# Substitutions in a nanobody designed against a DUF2384 domain-containing protein

Target, a DUF2384 domain-containing protein from Georgenia: MAVSERWKALIGPFYTSVDLEWWLGLSEQRIRRRVRAGELLAVRDRSGEAHFPVWQFHPDGRVIEGLSDVWRALGERSAVEKARWMRRSRPDLGGRCPVEALAHAHPADVRTIVAMAAADEVTWAQ

Starting nanobody, numbered sequentially along the chain: QVQLVESGGGLVQVGGSLRLSCVVSGSVRYLPYIGWYRQAPGKRREMVADIILLFDIDYAGSVKGRFTISRDNAKKTSYLQMNNVKPEDTGVYYCRLETPRDYWGQGTQVTVSS

Predicted complex (target, then binder):
Amino acid sequence: MAVSERWKALIGPFYTSVDLEWWLGLSEQRIRRRVRAGELLAVRDRSGEAHFPVWQFHPDGRVIEGLSDVWRALGERSAVEKARWMRRSRPDLGGRCPVEALAHAHPADVRTIVAMAAADEVTWAQ
Amino acid sequence: QVQLVESGGGLVQVGGSLRLSCVVSGSVRYLPYIGWYRQAPGKRREMVADIILLFDIDYAGSVKGRFTISRDNAKKTSYLQMNNVKPEDTGVYYCRLETPRDYWGQGTQVTVSS
């Protein structure tokens, strides 16, 4: 099975860099800079090509507030592991996944989700 | 702040054609990921077709070859062209912006009669 098919099912679908260049009006270099700064989540395939989970964006192209804080809180986890964490339903979020909760979150809810990420990161290393 | 309005539904005979429209307004840049769903009486809402940015298009198996999704970014409008319609195509058709904060239209009724 191709890696992109499994990833699409688990954490996708994805935009490409070309999609984001067109949609956001950004250069490839600026997109790479935002990935390095933790402002965009990219998952790389076997060839090293970047894929951008579509769920991180509002319809106007802004990234959902709080995502970068959550990604930092998940520490040394891989991009795929972080994306999976963001997409899994949780009982403590009323059955929503973290990304759904962040999309509607008040500032206090963002801090709670960041704390959940930090706590899970600690037990993840176990 | 984002609104979706479907139109173009109605009565259509088996084997006929119908074109649905979905106009999107509000804080949206182009239509980056828009889909069409349908719900028959007593059934769960199901995906019919979607389109992601630069023409990545997917169809439910039951409509492939008969329906065509398209998008006009200047008008912020998606279209669903329904050809060779069958009785099982009857239902309420919804458009959706595919984001974690889902935005749905109110739906448009399509009724296929013999």
């Amino acid at each position: 099975m191709a890696v992109s098919e499994r990833w699409k099912a688990l954490i996708g679908p994805f935009y490409t860099s070309v999609d984001l260049e067109w949609w956001l009006g950004l250069s490839e270099q600026r997109i790479r800079r935002r990935v390095r700064a933790g402002e965009l989540l990219a998952v790389r395939d076997r060839s090293g090509e970047a894929h951008f989970p579509v769920w991180q964006f509002h319809p106007d192209g802004r990234v959902i507030e709080g995502l970068s804080d959550v990604w930092r809180a998940l520490g040394e986890r891989s991009a795929v592991e972080k994306a999976r964490w963001m997409r899994r339903s949780r009982p403590d979020l009323g059955g929503r996944c973290p990304v759904e909760a962040l999309a509607h979150a008040h500032p206090a809810d963002v801090r709670t989700i960041v704390a959940m990420a930090a706590a899970d990161e600690v037990t993840w290393a176990q | 702040q984002v609104q979706l309005v479907e139109s173009g539904g109605g009565l259509v005979q088996v084997g006929g054609s119908l074109r649905l429209s979905c106009v999107v307004s509000g804080s949206v840049r182009y239509l980056p990921y828009i889909g069409w769903y349908r719900q028959a009486p007593g059934k769960r809402r199901e995906m019919v077709a979607d389109i992601i940015l630069l023409f990545d298009i997917d169809y439910a198996g039951s409509v492939k070859g008969r329906f065509t999704i398209s998008r006009d970014n200047a008008k912020k409008t998606s279209y669903l062209q329904m050809n060779n319609v069958k009785p099982e195509d009857t239902g309420v058709y919804y458009c959706r912006l595919e984001t974690p904060r889902d935005y749905w239209g109110q739906g448009t009724q399509v009724t296929v009669s013999s």

All structures and outcomes described here were predicted by computation, and none was measured in an experiment.

1. The starting nanobody, the first template, received V28T and R29S in CDR1 and P100I in CDR3. V28 had rested on target P59, R29 had hydrogen-bonded to target W23 and P59, and P100 had lain against target W55, I64 and V99. The variant was predicted to bind far worse, and could not be docked reliably. Losing the reach of arginine may have mattered, but the substitutions were not separated.

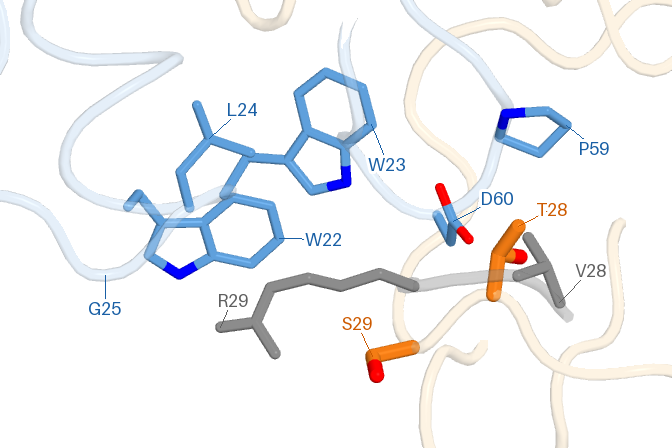
R29S and V28T overlaid on the template pose near target W23, P59 and D60, with old side chains gray, new ones orange and target residues blue. The close-ups each come from a single predicted structure, whose polar contacts are dashed; the description keeps to bonds found in a majority of the models.

2. R29K, L53P and L97M altered all three binding loops. R29 had bonded to target W23 and P59, L53 in CDR2 had met target Y15, D19, W22 and W23, and L97 had touched target P59. This variant ranked far lower, with an uncertain placement. Lysine keeps arginine's charge but has a smaller hydrogen-bonding group, and proline restricts the backbone; either could have contributed.

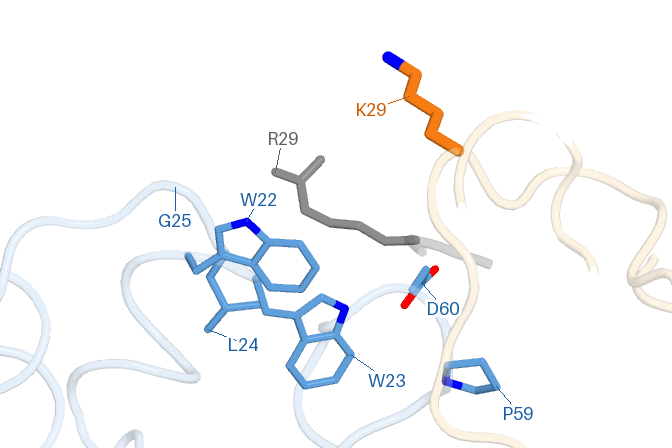
R29K overlaid on the template pose beside target W23, P59 and D60.

3. Y30V and Y33N removed aromatic rings from CDR1, while T99Y added one to CDR3. Y30 had leaned on target W22 and W23, Y33 on target P13 and V54, and T99 on target P59. The combination was predicted to weaken binding greatly, and no dependable complex emerged. The smaller CDR1 side chains may have covered these nonpolar surfaces less well.

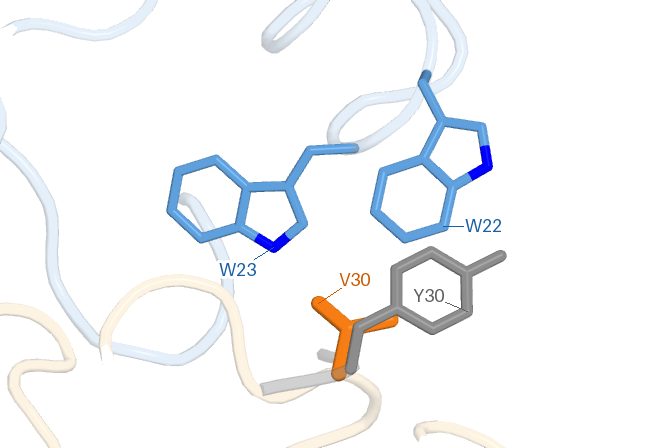
Y30V overlaid on the template pose next to target W22 and W23.

4. T99F alone replaced the small, polar threonine beside target P59 with an aromatic ring. The variant was a much poorer predicted binder. Its position on the target was unresolved, so contacts offered no explanation, although the starting loops may have been unable to accommodate the ring.

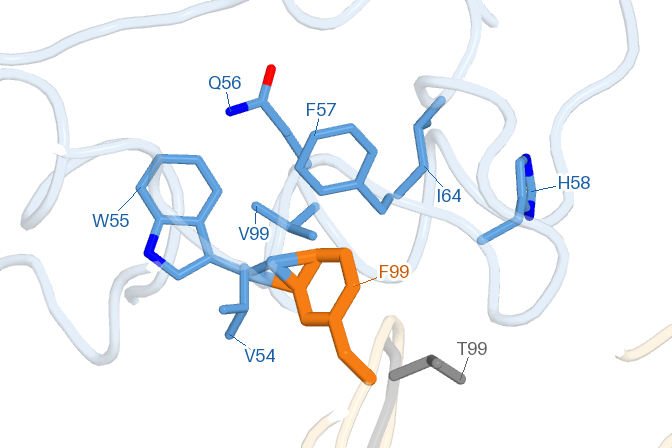
T99F with target V54, W55, F57 and H58.

5. L53Y and L54M in CDR2 were combined with Y103W in CDR3. Both leucines had touched target W22, with L53 also meeting target Y15, D19 and W23, while Y103 had covered target P59. The changes were predicted to be severely damaging and left the pose in doubt. Added bulk at 53 or 103 was a possible cause.

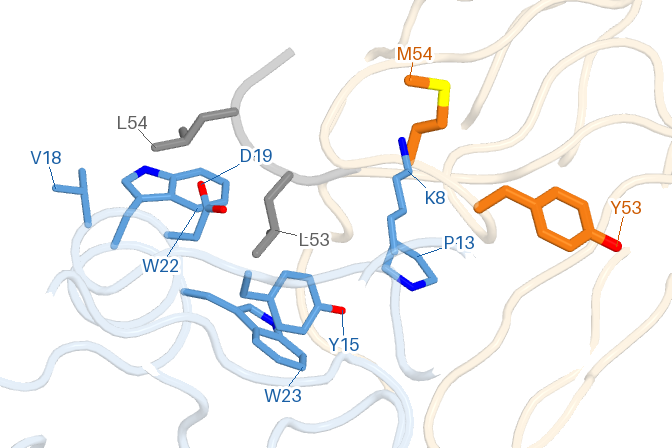
L53Y and L54M overlaid on the template pose near target Y15, D19, W22 and W23.

6. Y30W, L54K and P100Y came together. Y30 and L54 had flanked target W22, and P100 had sat against target W55, I64 and V99. The variant ranked lower than the template. With no trustworthy arrangement to inspect, the effects of the larger rings could not be distinguished from that of the new charge.

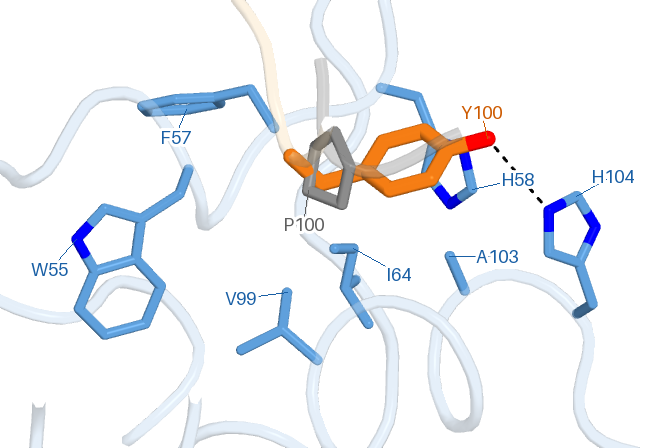
P100Y among target W55, F57, I64 and V99.

7. L53G, T99F and P100A removed the leucine that had met target Y15, D19, W22 and W23, enlarged the residue beside target P59, and replaced the proline near target W55, I64 and V99. The variant was predicted to bind far better and became the template. F99 nestled among target W23, F57, H58 and P59, and A100 formed a backbone hydrogen bond with target W55 while still touching target I64. G53 only grazed the target, but binder L54 gained a backbone bond to target D19. Binder P32 reached target Y15, whereas Y33 left target P13 and V54.

Because T99F alone had ranked far lower, the ring evidently needed one or both companions. Alanine supplies the backbone NH that proline lacks, and glycine may have let CDR2 settle closer to the target helix.

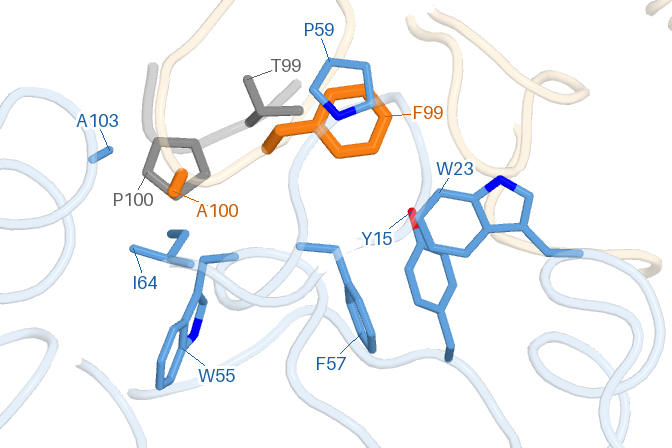
P100A and T99F with target W23, W55, F57, P59 and I64.

8. P32K, E98L and F99Y were made in the new template. P32 had touched target Y15 and W23, E98 target P13 and V54, and F99 target W23, F57, H58 and P59. The set was predicted to weaken binding sharply. K32 and L98 kept their predecessors' partners, but Y99 and binder Y30 both lost target W23, and binder R96 lay near target R87. Poorer coverage of the tryptophan and repulsion between the arginines, with the acidic E98 gone, were plausible causes.

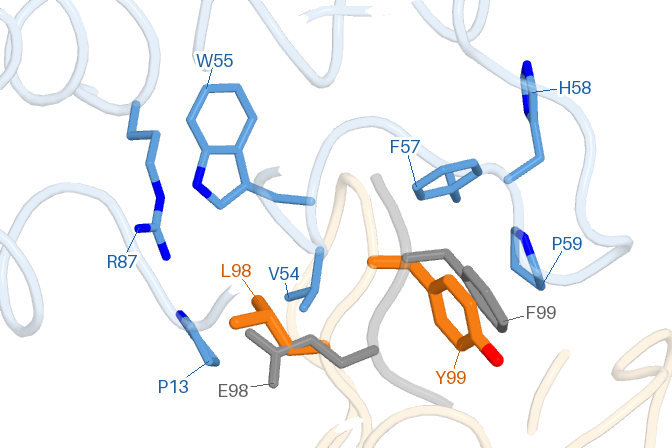
F99Y and E98L near target P13, V54, F57, P59 and R87.

9. Y33E exchanged a CDR1 tyrosine, which now only brushed target Y15, for glutamate. The variant ranked far lower and had no well-defined binding mode. So light a contact did not explain the loss. The ring may have supported the neighbouring loops, or a charge may have been costly near the largely nonpolar target surface.

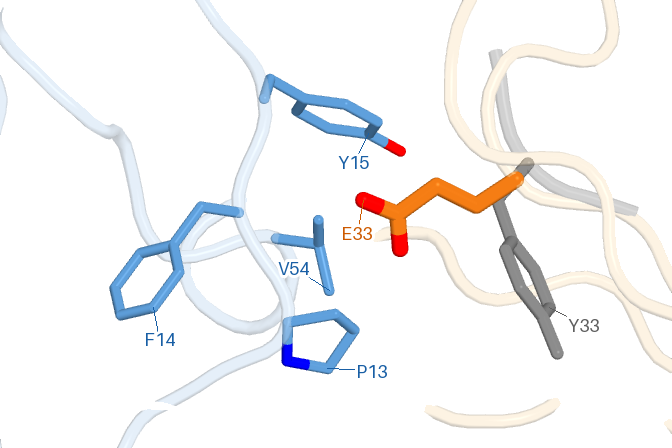
Y33E overlaid on the template pose near target P13, Y15 and V54.

10. S27D, R29Y and G53A changed CDR1 and CDR2. S27 had lain loosely by target P59 and D60, R29 had hydrogen-bonded to target W23, and G53 had skimmed target Y15, D19 and W22. The variant was predicted to bind much worse, and its docking was unreliable. An aspartate near target D60, the loss of arginine or a less flexible CDR2 could each have been responsible.

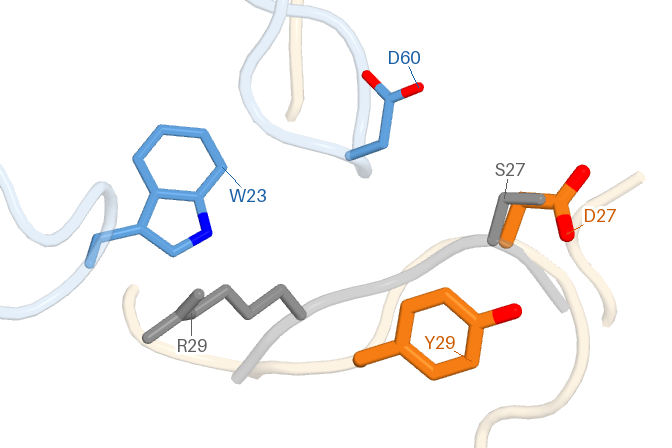
R29Y and S27D overlaid on the template pose beside target W23 and D60.

11. Y33K and E98K introduced positive charges, and A100P restored the original proline. Y33 had been at the edge of target Y15, E98 had touched target P13 and V54, and A100 had bonded to the backbone of target W55. The result was a far poorer predicted binder with no credible pose. Proline cannot donate a backbone hydrogen bond, although the lysines may also have interfered.

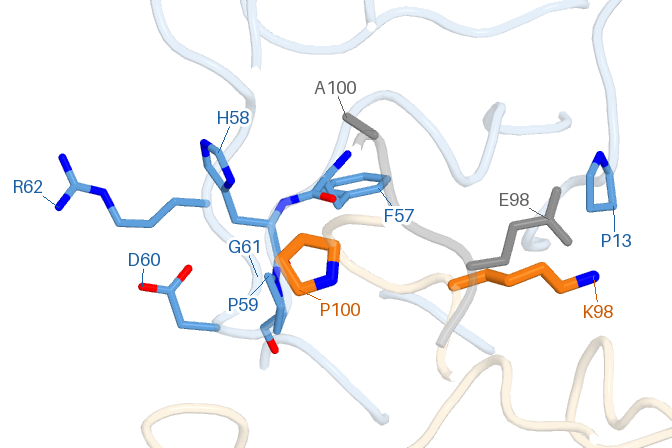
A100P and E98K overlaid on the template pose near target P13, F57, H58 and P59.

12. F99L alone put a branched aliphatic side chain where the ring had met target W23, F57, H58 and P59. It was predicted to be highly damaging, and the complex could not be modelled with confidence. Hydrophobicity alone was apparently insufficient: a flat ring probably suited this cluster of rings better.

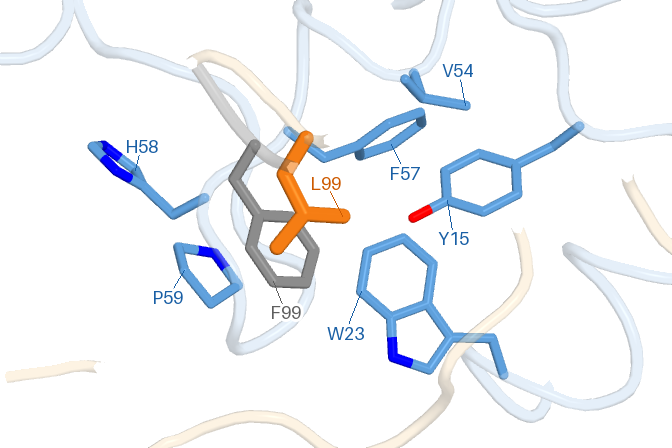
F99L with target W23, F57, H58 and P59.

13. L54K alone replaced the CDR2 leucine that had touched target V18 and W22 and bonded through its backbone to target D19. It was predicted to strengthen binding and was carried into the template. K54 gave up target V18 but kept the other interactions, and binder Y33 regained target P13. Lysine's methylene chain can lie along a tryptophan, and its charge may have complemented target D19, though no salt bridge appeared. Its presence in variant 6 had therefore been a poor guide to its effect here.

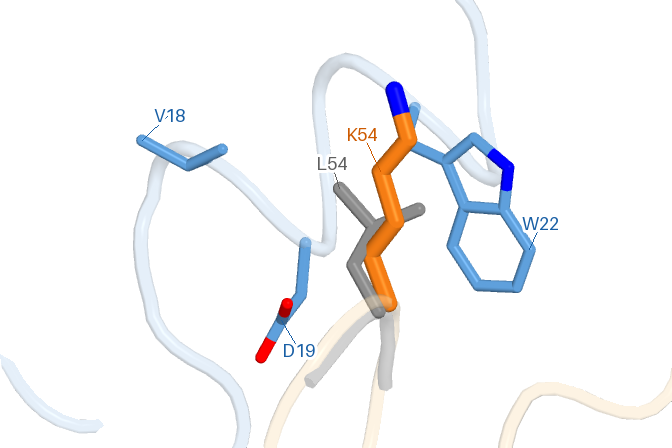
L54K beside target V18, D19 and W22.

14. F99P replaced the phenylalanine lodged among target W23, F57, H58 and P59. The variant was predicted to bind worse. P99 lay against target P13 and V54 instead. Binder A100 lost its backbone bond, which in this template was to target F57, and binder E98 lost a salt bridge with target R87. Proline seemed to have displaced CDR3, a cost that renewed bonds from binder R29 to target W23 did not offset.

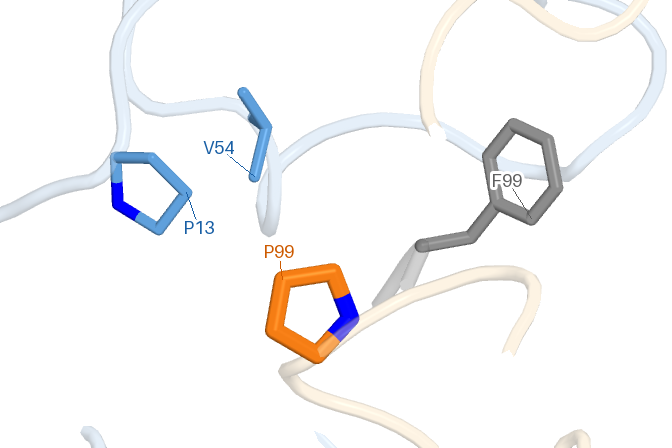
F99P near target P13 and V54, with the template overlaid on the variant's pose.

15. E98T, R101L and D102E all fell in CDR3. E98 had touched target P13 and V54 and paired with target R87, R101 had hydrogen-bonded to target H104, and D102 had no lasting partner on the target. The variant ranked higher and became the template. L101 spread across target E100, A103 and H104, T98 made only glancing contact with target Y15, and E102 remained unengaged. Binder Y33 recovered target V54. Better nonpolar fit may have outweighed the lost polar bonds, but no substitution could be credited individually.

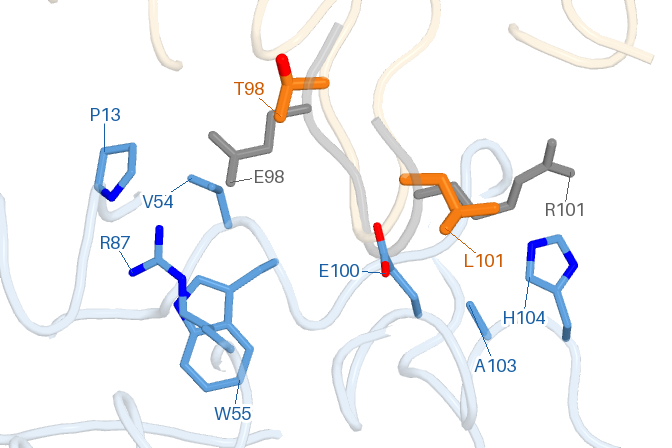
R101L and E98T with target P13, V54, R87, E100, A103 and H104.

16. G53N, L101F and Y103V altered the glycine near target Y15, D19 and W22, the leucine on target E100, A103 and H104, and the tyrosine over target P59. Together they were predicted to weaken binding markedly. N53 hydrogen-bonded to target D19, but binder K54 lost target D19 and W22, and framework R71 also left that tryptophan. F101 shifted to target P59 and H104, while V103 made no stable contact. The asparagine may have pushed CDR2 off the helix, with the shortened residue 103 adding to the loss.

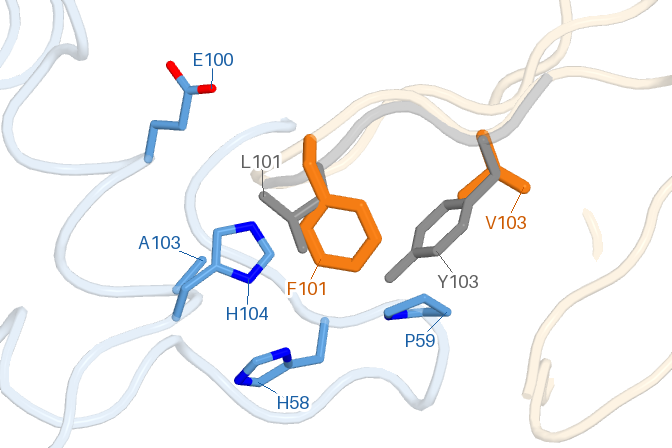
L101F and Y103V near target P59, E100, A103 and H104.

17. I52E, G53F and Y103F replaced the isoleucine against target P13 and Y15, the glycine close to target Y15, D19 and W22, and the tyrosine on target P59. The variant ranked far lower. E52 traded its nonpolar contacts for a salt bridge with target K8, F53 pressed against the residues glycine had skimmed, and F103 kept target P59. Binder K54 again lost target D19 and W22, and framework R71 again lost that tryptophan, suggesting that a side chain at 53 made its contacts at its neighbours' expense.

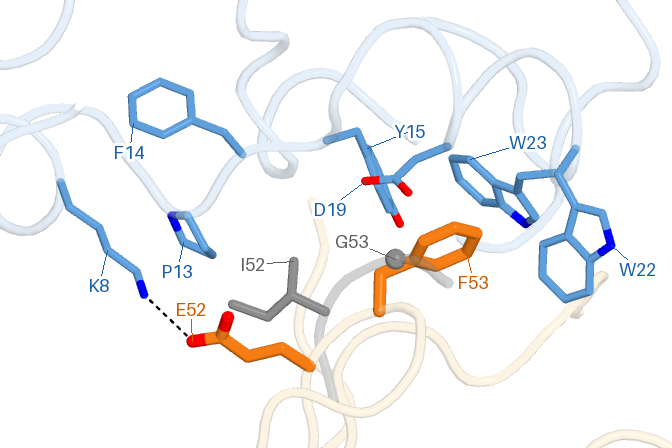
G53F and I52E with target K8, P13, Y15, D19 and W22.

The best design was variant 15, carrying L53G, L54K, E98T, T99F, P100A, R101L and D102E. It had a confidently modelled interface and was predicted to bind far better than the starting nanobody.

Final sequence: QVQLVESGGGLVQVGGSLRLSCVVSGSVRYLPYIGWYRQAPGKRREMVADIIGKFDIDYAGSVKGRFTISRDNAKKTSYLQMNNVKPEDTGVYYCRLTFALEYWGQGTQVTVSS

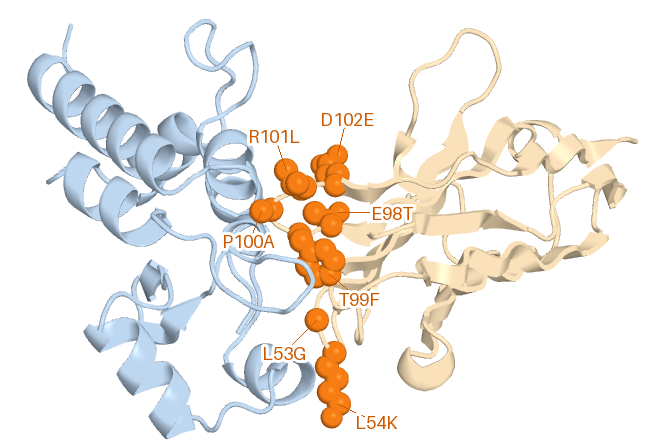
The final complex, with the target pale blue, the binder pale orange and side chains that differ from the start shown as orange spheres.

The predictions favor a binder that covers the target's exposed rings and approaches closely enough for backbone hydrogen bonds. In CDR3, they favor phenylalanine at 99 against target W23, H58 and P59, provided the surrounding loops accommodate it; leucine and proline each ranked lower. It was best accompanied by a small residue with a free backbone NH at 100, bonding to target F57, leucine at 101 against target A103 and H104, and a ring at 103 over target P59, though these preferences came from combined substitutions.

In CDR2, the models favor nonpolar I52 against target P13 and Y15, glycine at 53, and lysine at 54 beside target D19 and W22. In CDR1, they favor keeping Y30 on target W22 and W23, P32 on target Y15 and W23, and Y33 on target P13 and V54. They argue against a charge at 33, proline at 99 or 100, and probably any side chain at 53. New salt bridges or hydrogen bonds were not predicted to compensate when this close, largely nonpolar fit was disturbed.